Client: My target is a BetI-type transcriptional repressor C-terminal domain-containing protein from Pseudomonas, and my binder is an antibody Fv.

The target sequence: MGIEGFKATWQAQIPELSKRIKANWYRQLTAVSASPTPAAATEAALIAKGYLVGLLDAEAIDEPAASLLGGYLVHIEQDVMARLGSS

The starting Fv: VH: QVQLVQSGSELKKPGASVRISCKASGYTFTGYAINWVRQAPGQGLEWMGWIFEDIDETTYAQAFTGRFVFSLDTSVNTAYLQINSLEAGDTAVYYCARQLVPLGKHFGYWGQGTLVTVSS VL: QSALTQPPSASGSPGQSVTISCTGTSSNIGGYNQVSWYQQHPGSAPKLIIYEVSKRPSGVPDRFSGSKSGNTASLTVSGLQAEDEADYYCSSLASISTAVFGGGTKLTVL

Predicted complex (target, then binder):
Amino acid sequence: MGIEGFKATWQAQIPELSKRIKANWYRQLTAVSASPTPAAATEAALIAKGYLVGLLDAEAIDEPAASLLGGYLVHIEQDVMARLGSS
Amino acid sequence: QVQLVQSGSELKKPGASVRISCKASGYTFTGYAINWVRQAPGQGLEWMGWIFEDIDETTYAQAFTGRFVFSLDTSVNTAYLQINSLEAGDTAVYYCARQLVPLGKHFGYWGQGTLVTVSS
Amino acid sequence: QSALTQPPSASGSPGQSVTISCTGTSSNIGGYNQVSWYQQHPGSAPKLIIYEVSKRPSGVPDRFSGSKSGNTASLTVSGLQAEDEADYYCSSLASISTAVFGGGTKLTVL
Repeated sequence: MGIEGFKATWQAQIPELSKRIKANWYRQLTAVSASPTPAAATEAALIAKGYLVGLLDAEAIDEPAASLLGGYLVHIEQDVMARLGSS
Repeated sequence: QVQLVQSGSELKKPGASVRISCKASGYTFTGYAINWVRQAPGQGLEWMGWIFEDIDETTYAQAFTGRFVFSLDTSVNTAYLQINSLEAGDTAVYYCARQLVPLGKHFGYWGQGTLVTVSS
Repeated sequence: QSALTQPPSASGSPGQSVTISCTGTSSNIGGYNQVSWYQQHPGSAPKLIIYEVSKRPSGVPDRFSGSKSGNTASLTVSGLQAEDEADYYCSSLASISTAVFGGGTKLTVL
């Protein structure tokens, strides 16, 4: 799932997610994207992945939603690593 | 095409209130944050805070906690800034601004600004 | 007193390059990979010219470039043109949920 899928999730609801969960997820993605080093980005991405797995296990999201949100995380991690890898 | 159109200039006396509107078009309103930025005459930019419907977040910069209130009316794609108990120091141009992309605090699209003048 | 320090003015001749600095702390520029730059002409709203340290929005010429090292971000304007004369502001995250601006730099093209 690429950048268009990320936009669709923010602009079209994931219908069941509470605004608190959306806020927490946004904060996790922000921590990854704003990371100052590759090590910080890797750590933030692992934390975000753990949060996502927790939502799935708690049945707050289903597998299709988890796949969509996970795709956003991968995209953002790849983007920040590219920015940090340039020197 | 993304547009943010703000309400017209205001002339107010100290102690009054003012409400500035910012009407958005050309995108899914609730999917991006609306930021508010102040610029006093001859001064720099100050980030006042943001409001983001999809994540139910309203955050004010420290200097703007109290008399400044952000709100949204999603039925008409409009953001509001209300300033209560106006002081002479509130004289400024107030901008609304939207993120360029859905993640981060960068102000890619700007309203034209609303001048609020507070004088006795 | 802005949280981010910029020189109050900068100047250059047409065709030259100018670099504007933006210095913060480990709590803002140094702690986040989220610096942006804005150009403001008199009477106009600011315009985003650089975001996420070094990215240019569509329509911004590549003679505008951004970078950071430690607690200092830099905007370089190469091939100066008369229309580049404007005020320039940096901004950074100051926490995961807040942002701050620099005090601004007036760029004069001689």

Where do they meet?

Consultant: At a mostly helical site. The heavy chain surrounds target Y26 and reaches K19, while the light chain covers A34 and R83. Antibody residues carry H: or L:, numbered sequentially along each chain, and target residues have no prefix. All structures and outcomes here are computed, not measured.

Client: Would L:G31M, in CDR-L1, make a stronger or a weaker candidate?

Consultant: Weaker, the prediction suggests. Glycine only grazes A34 and P36, and methionine does no more. H:E53 gains a backbone hydrogen bond to K19, so the contacts don't explain the decline.

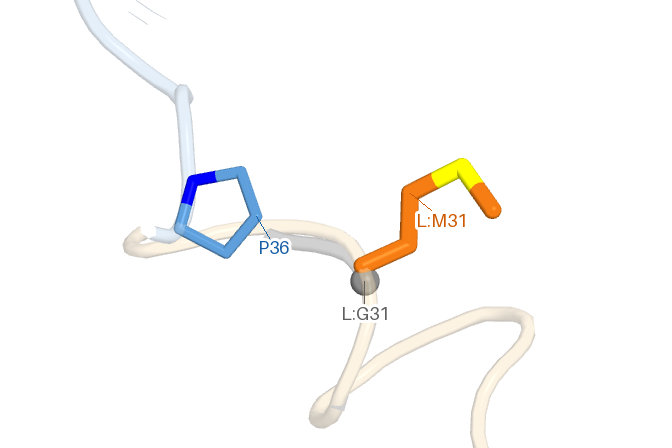
L:G31M near target P36, with the old side chain gray, the new one orange and target residues blue. Only one of the repeated predictions is pictured each time, with dashes for its possible hydrogen bonds; only those that persist from model to model count as bonds in the text.

Client: Describe the consequence of L:L93G, in CDR-L3.

Consultant: Decline, predicted to be large. Leucine has little contact with A34, yet the glycine design cannot be placed reliably on the target. The leucine may support the loop's shape.

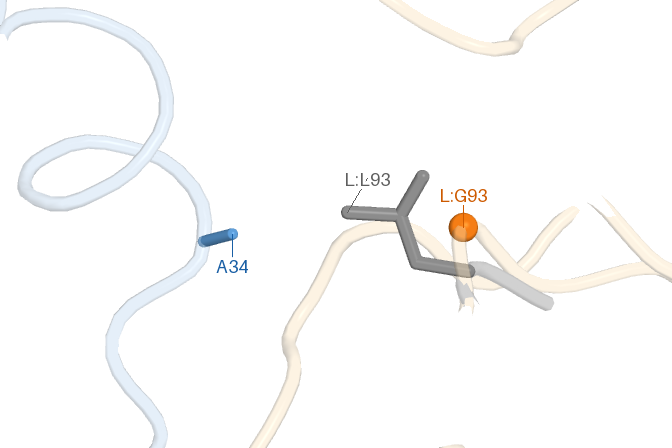
L:L93G laid onto the earlier design's pose, near target A34.

Client: What's the binding verdict on H:D56W, in CDR-H2?

Consultant: Unfavorable: weaker predicted binding. Both residues rest against K19, but a small, negative aspartate probably suits that positive lysine better than a bulky, neutral ring.

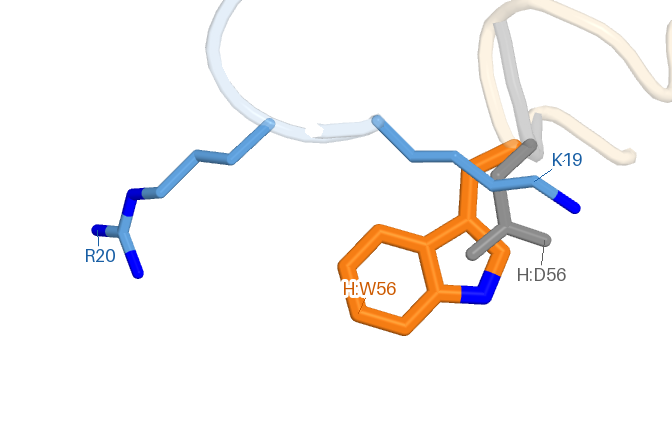
H:D56W with target K19 and R20.

Client: Is L:N33R, in CDR-L1, stronger or weaker?

Consultant: Weaker, as modelled. Asparagine makes backbone hydrogen bonds to A34 and R83. Arginine keeps the first and reaches L84, but loses the second, and L:Q34 loses its bond to target S33. A long, positive side chain may fit poorly beside R83.

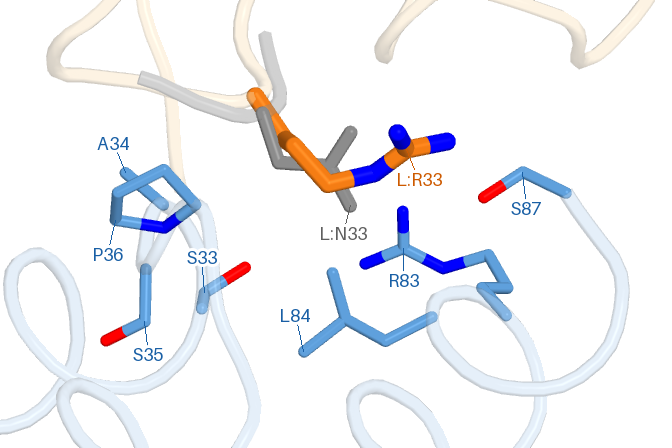
L:N33R with target A34, R83 and L84.

Client: A verdict on L:N33V?

Consultant: Decline, by prediction. Valine keeps the A34 backbone bond and leans on that alanine, but the R83 bond goes, as does the salt bridge from L:K55 to D79. Nonpolar contact seems a poor trade here.

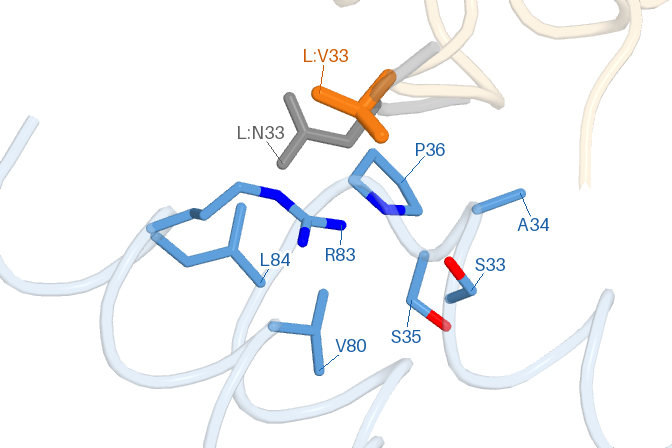
L:N33V with target S33, A34 and R83.

Client: And the verdict on L:G31L?

Consultant: Unfavorable: much weaker predicted binding. Leucine still only skims A34 and P36, while the hydrogen bonds from L:N33 to R83 and L:Q34 to target S33 disappear. Glycine may allow a loop shape that leucine disturbs.

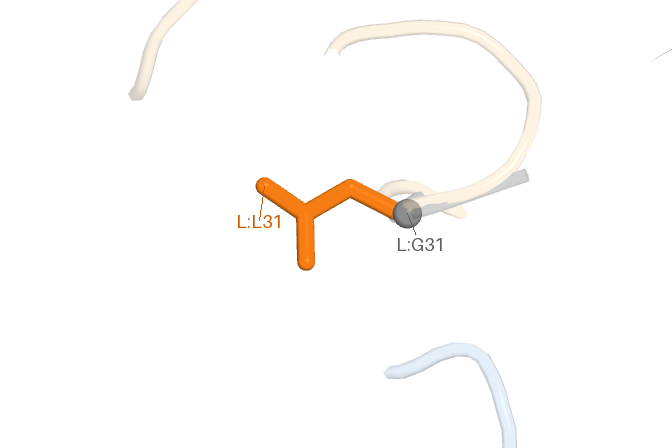
L:G31L, with no target residue close enough to draw.

Client: Would L:Y32D, next along the loop, be stronger or weaker?

Consultant: Far weaker, it is predicted. Tyrosine lies against A34, whereas aspartate leaves no dependable model of the complex. A short, charged group is probably a poor substitute for a ring covering alanine's methyl group.

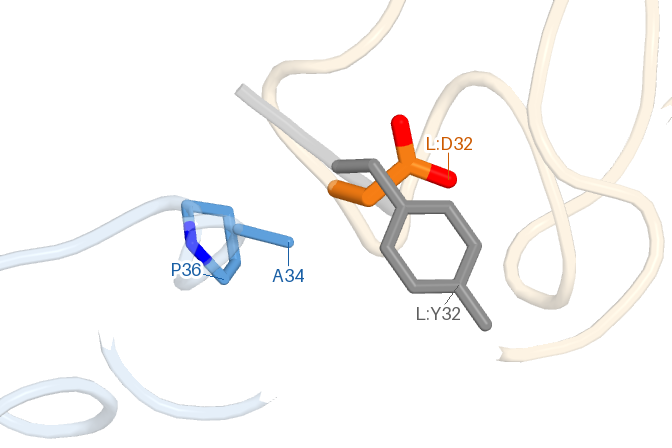
L:Y32D with target A34 and P36.

Client: Sum up L:N33Y.

Consultant: Decline, and a steep one in the prediction. No trustworthy pose emerges, so the fate of asparagine's bonds to A34 and R83 is unclear. The ring may crowd this spot.

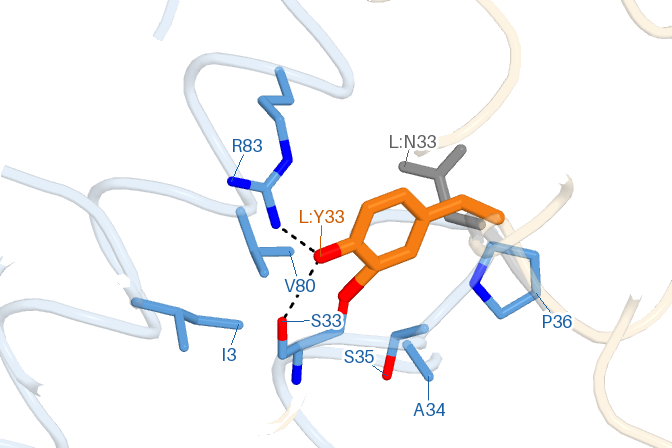
L:N33Y with target A34, V80 and R83.

Client: What's the verdict on L:I96L, in CDR-L3?

Consultant: Indifferent: no real change in predicted binding. Isoleucine touches R27, T30 and A31. Leucine, similarly hydrophobic, keeps the last two, which appears sufficient. The starting design remains the current lead.

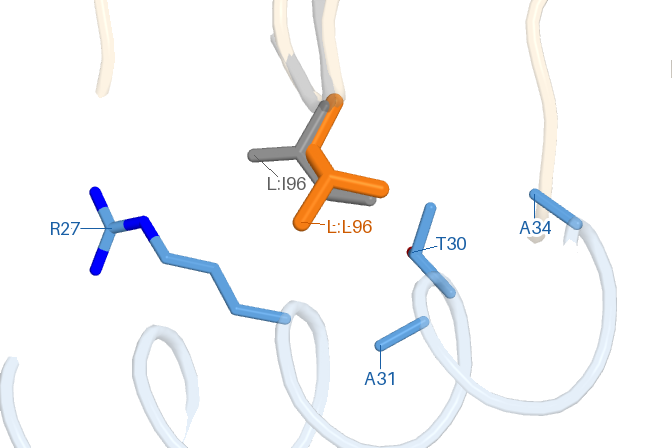
L:I96L with target R27, T30 and A31.

Client: Stronger or weaker with L:G31R?

Consultant: Weaker, by computation. Like glycine, arginine hardly reaches A34 and P36, and its charge finds no partner on the target. Methionine, leucine and arginine all falling short suggests that the loop needs glycine's small size or backbone freedom.

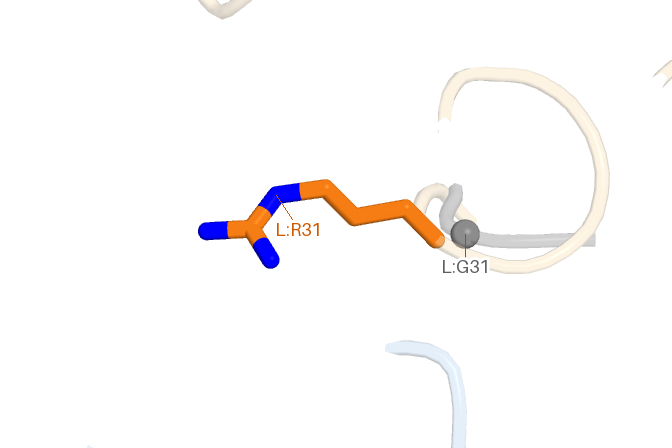
L:G31R, with no target residue near enough to show.

Client: A verdict on L:N33S?

Consultant: Improvement, as predicted. Serine keeps the backbone bonds to A34 and R83, and adds hydrogen bonds to R83 and to the backbone of target S33 and S35. Next door, L:Q34 gains a bond to the backbone of target S33. A compact hydroxyl seems to fit where the larger side chains do not. This design becomes the current lead.

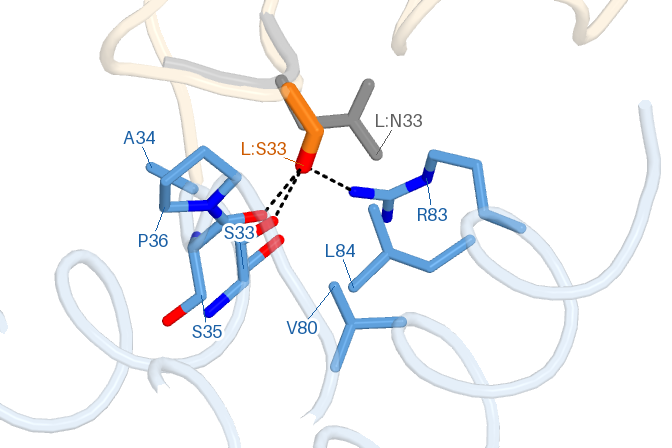
L:N33S with target S33, A34, S35 and R83.

Client: On that background, what's the verdict on the neighboring L:Q34N?

Consultant: Indifferent: binding is expected to stay about the same. Glutamine hydrogen-bonds to target S33 and presses on A34, while the shorter asparagine merely brushes A34. A new backbone bond from L:E52 to R83 may compensate. The current lead keeps glutamine.

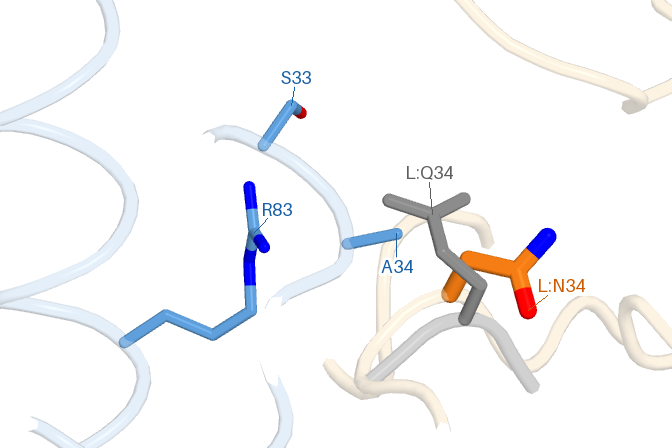
L:Q34N with target S33, A34 and R83.

Client: Would H:E53L, in CDR-H2, be stronger or weaker?

Consultant: Neither; it is modelled as equivalent. Glutamate makes a salt bridge and a backbone hydrogen bond with K19, which leucine scarcely touches. Those bonds may be worth little more than the contacts with water they replace. Glutamate stays.

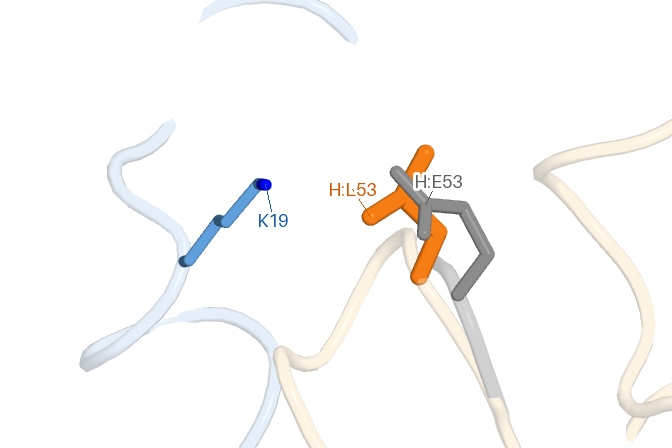
H:E53L with target K19.

Client: Describe H:V101Y, in CDR-H3.

Consultant: Improvement, the prediction says. Valine contacts I3, whereas tyrosine lies against E4 and K7. H:P102 also gains contact with W10, though H:Q99 loses its hydrogen bond to Y26. A broad ring with a polar tip plausibly suits the long, charged side chains of this helix. The change joins L:N33S in the current lead.

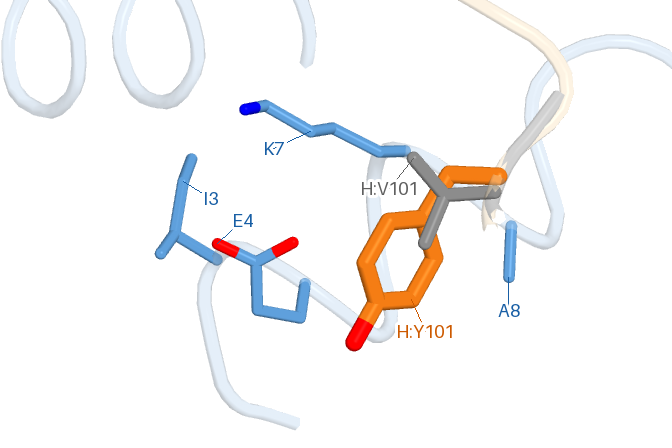
H:V101Y with target I3, E4 and K7.

Client: What's the verdict on L:S33Y?

Consultant: Unfavorable: weaker predicted binding than the current lead. Tyrosine keeps the A34 backbone bond and settles against R83 and L84, but gives up serine's hydrogen bonds to target S33, S35 and R83. L:Q34 also loses its bonds to target S33. The added packing apparently cannot replace that network.

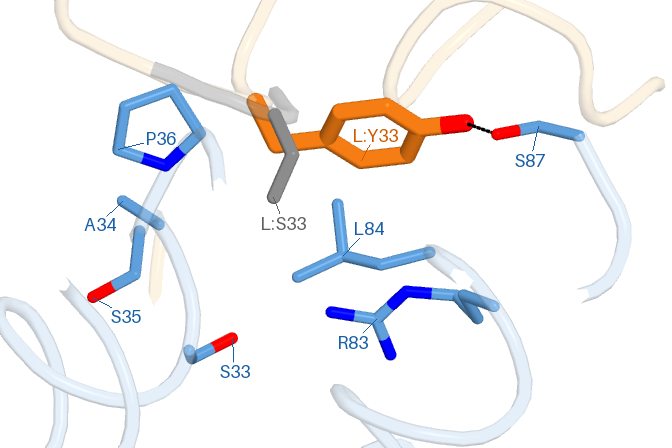
L:S33Y with target S33, S35, R83 and L84.

Client: Is H:T28M, in CDR-H1, stronger or weaker?

Consultant: Neither, by prediction. Threonine and methionine both make only glancing contact with Q11, so the position probably lies too far out to matter much. Threonine stays.

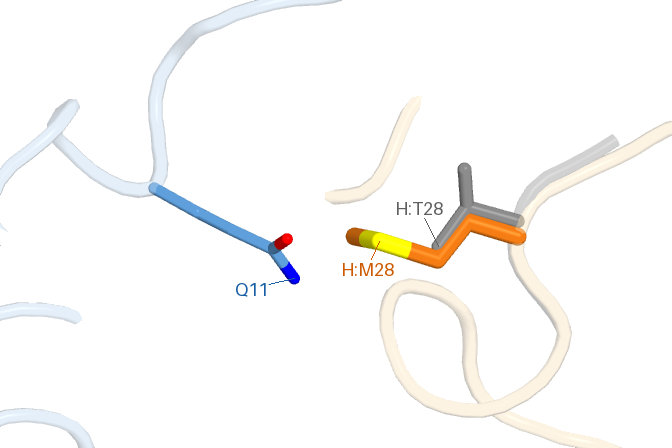
H:T28M with target Q11.

Client: Which design comes out best overall?

Consultant: The one carrying L:N33S and H:V101Y. It is predicted to bind better than the start, with moderate confidence in the modelled interface.

Its sequence: VH: QVQLVQSGSELKKPGASVRISCKASGYTFTGYAINWVRQAPGQGLEWMGWIFEDIDETTYAQAFTGRFVFSLDTSVNTAYLQINSLEAGDTAVYYCARQLYPLGKHFGYWGQGTLVTVSS VL: QSALTQPPSASGSPGQSVTISCTGTSSNIGGYSQVSWYQQHPGSAPKLIIYEVSKRPSGVPDRFSGSKSGNTASLTVSGLQAEDEADYYCSSLASISTAVFGGGTKLTVL

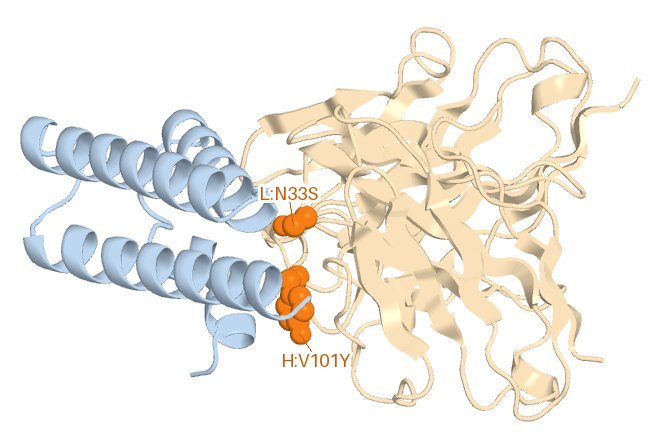
The whole final complex, with the target pale blue, the binder pale orange and the side chains of L:S33 and H:Y101 as orange spheres.

Client: So what does this target want from a binder?

Consultant: The predictions favor a small hydrogen-bonding side chain, L:S33, between R83 and the target backbone from S33 to S35, and an aromatic one, H:Y101, against E4 and K7. They also favor keeping L:G31, the L:Y32 ring over A34, hydrophobic L:L93 and acidic H:D56 beside K19.

In the model, H:W50, H:F52, H:I55 and H:L103 form a hydrophobic cluster around Y26, while L:E52 pairs with K7 and R83, and L:K55 with E4 and D79, though no change tests those residues. H:T28, H:E53, L:Q34 and L:I96 each tolerate the one replacement tried, so a visible contact is not always a necessary one.

The predictions argue against bulk at L:31 or H:56, large or nonpolar side chains at L:33, aspartate at L:32 and glycine at L:93.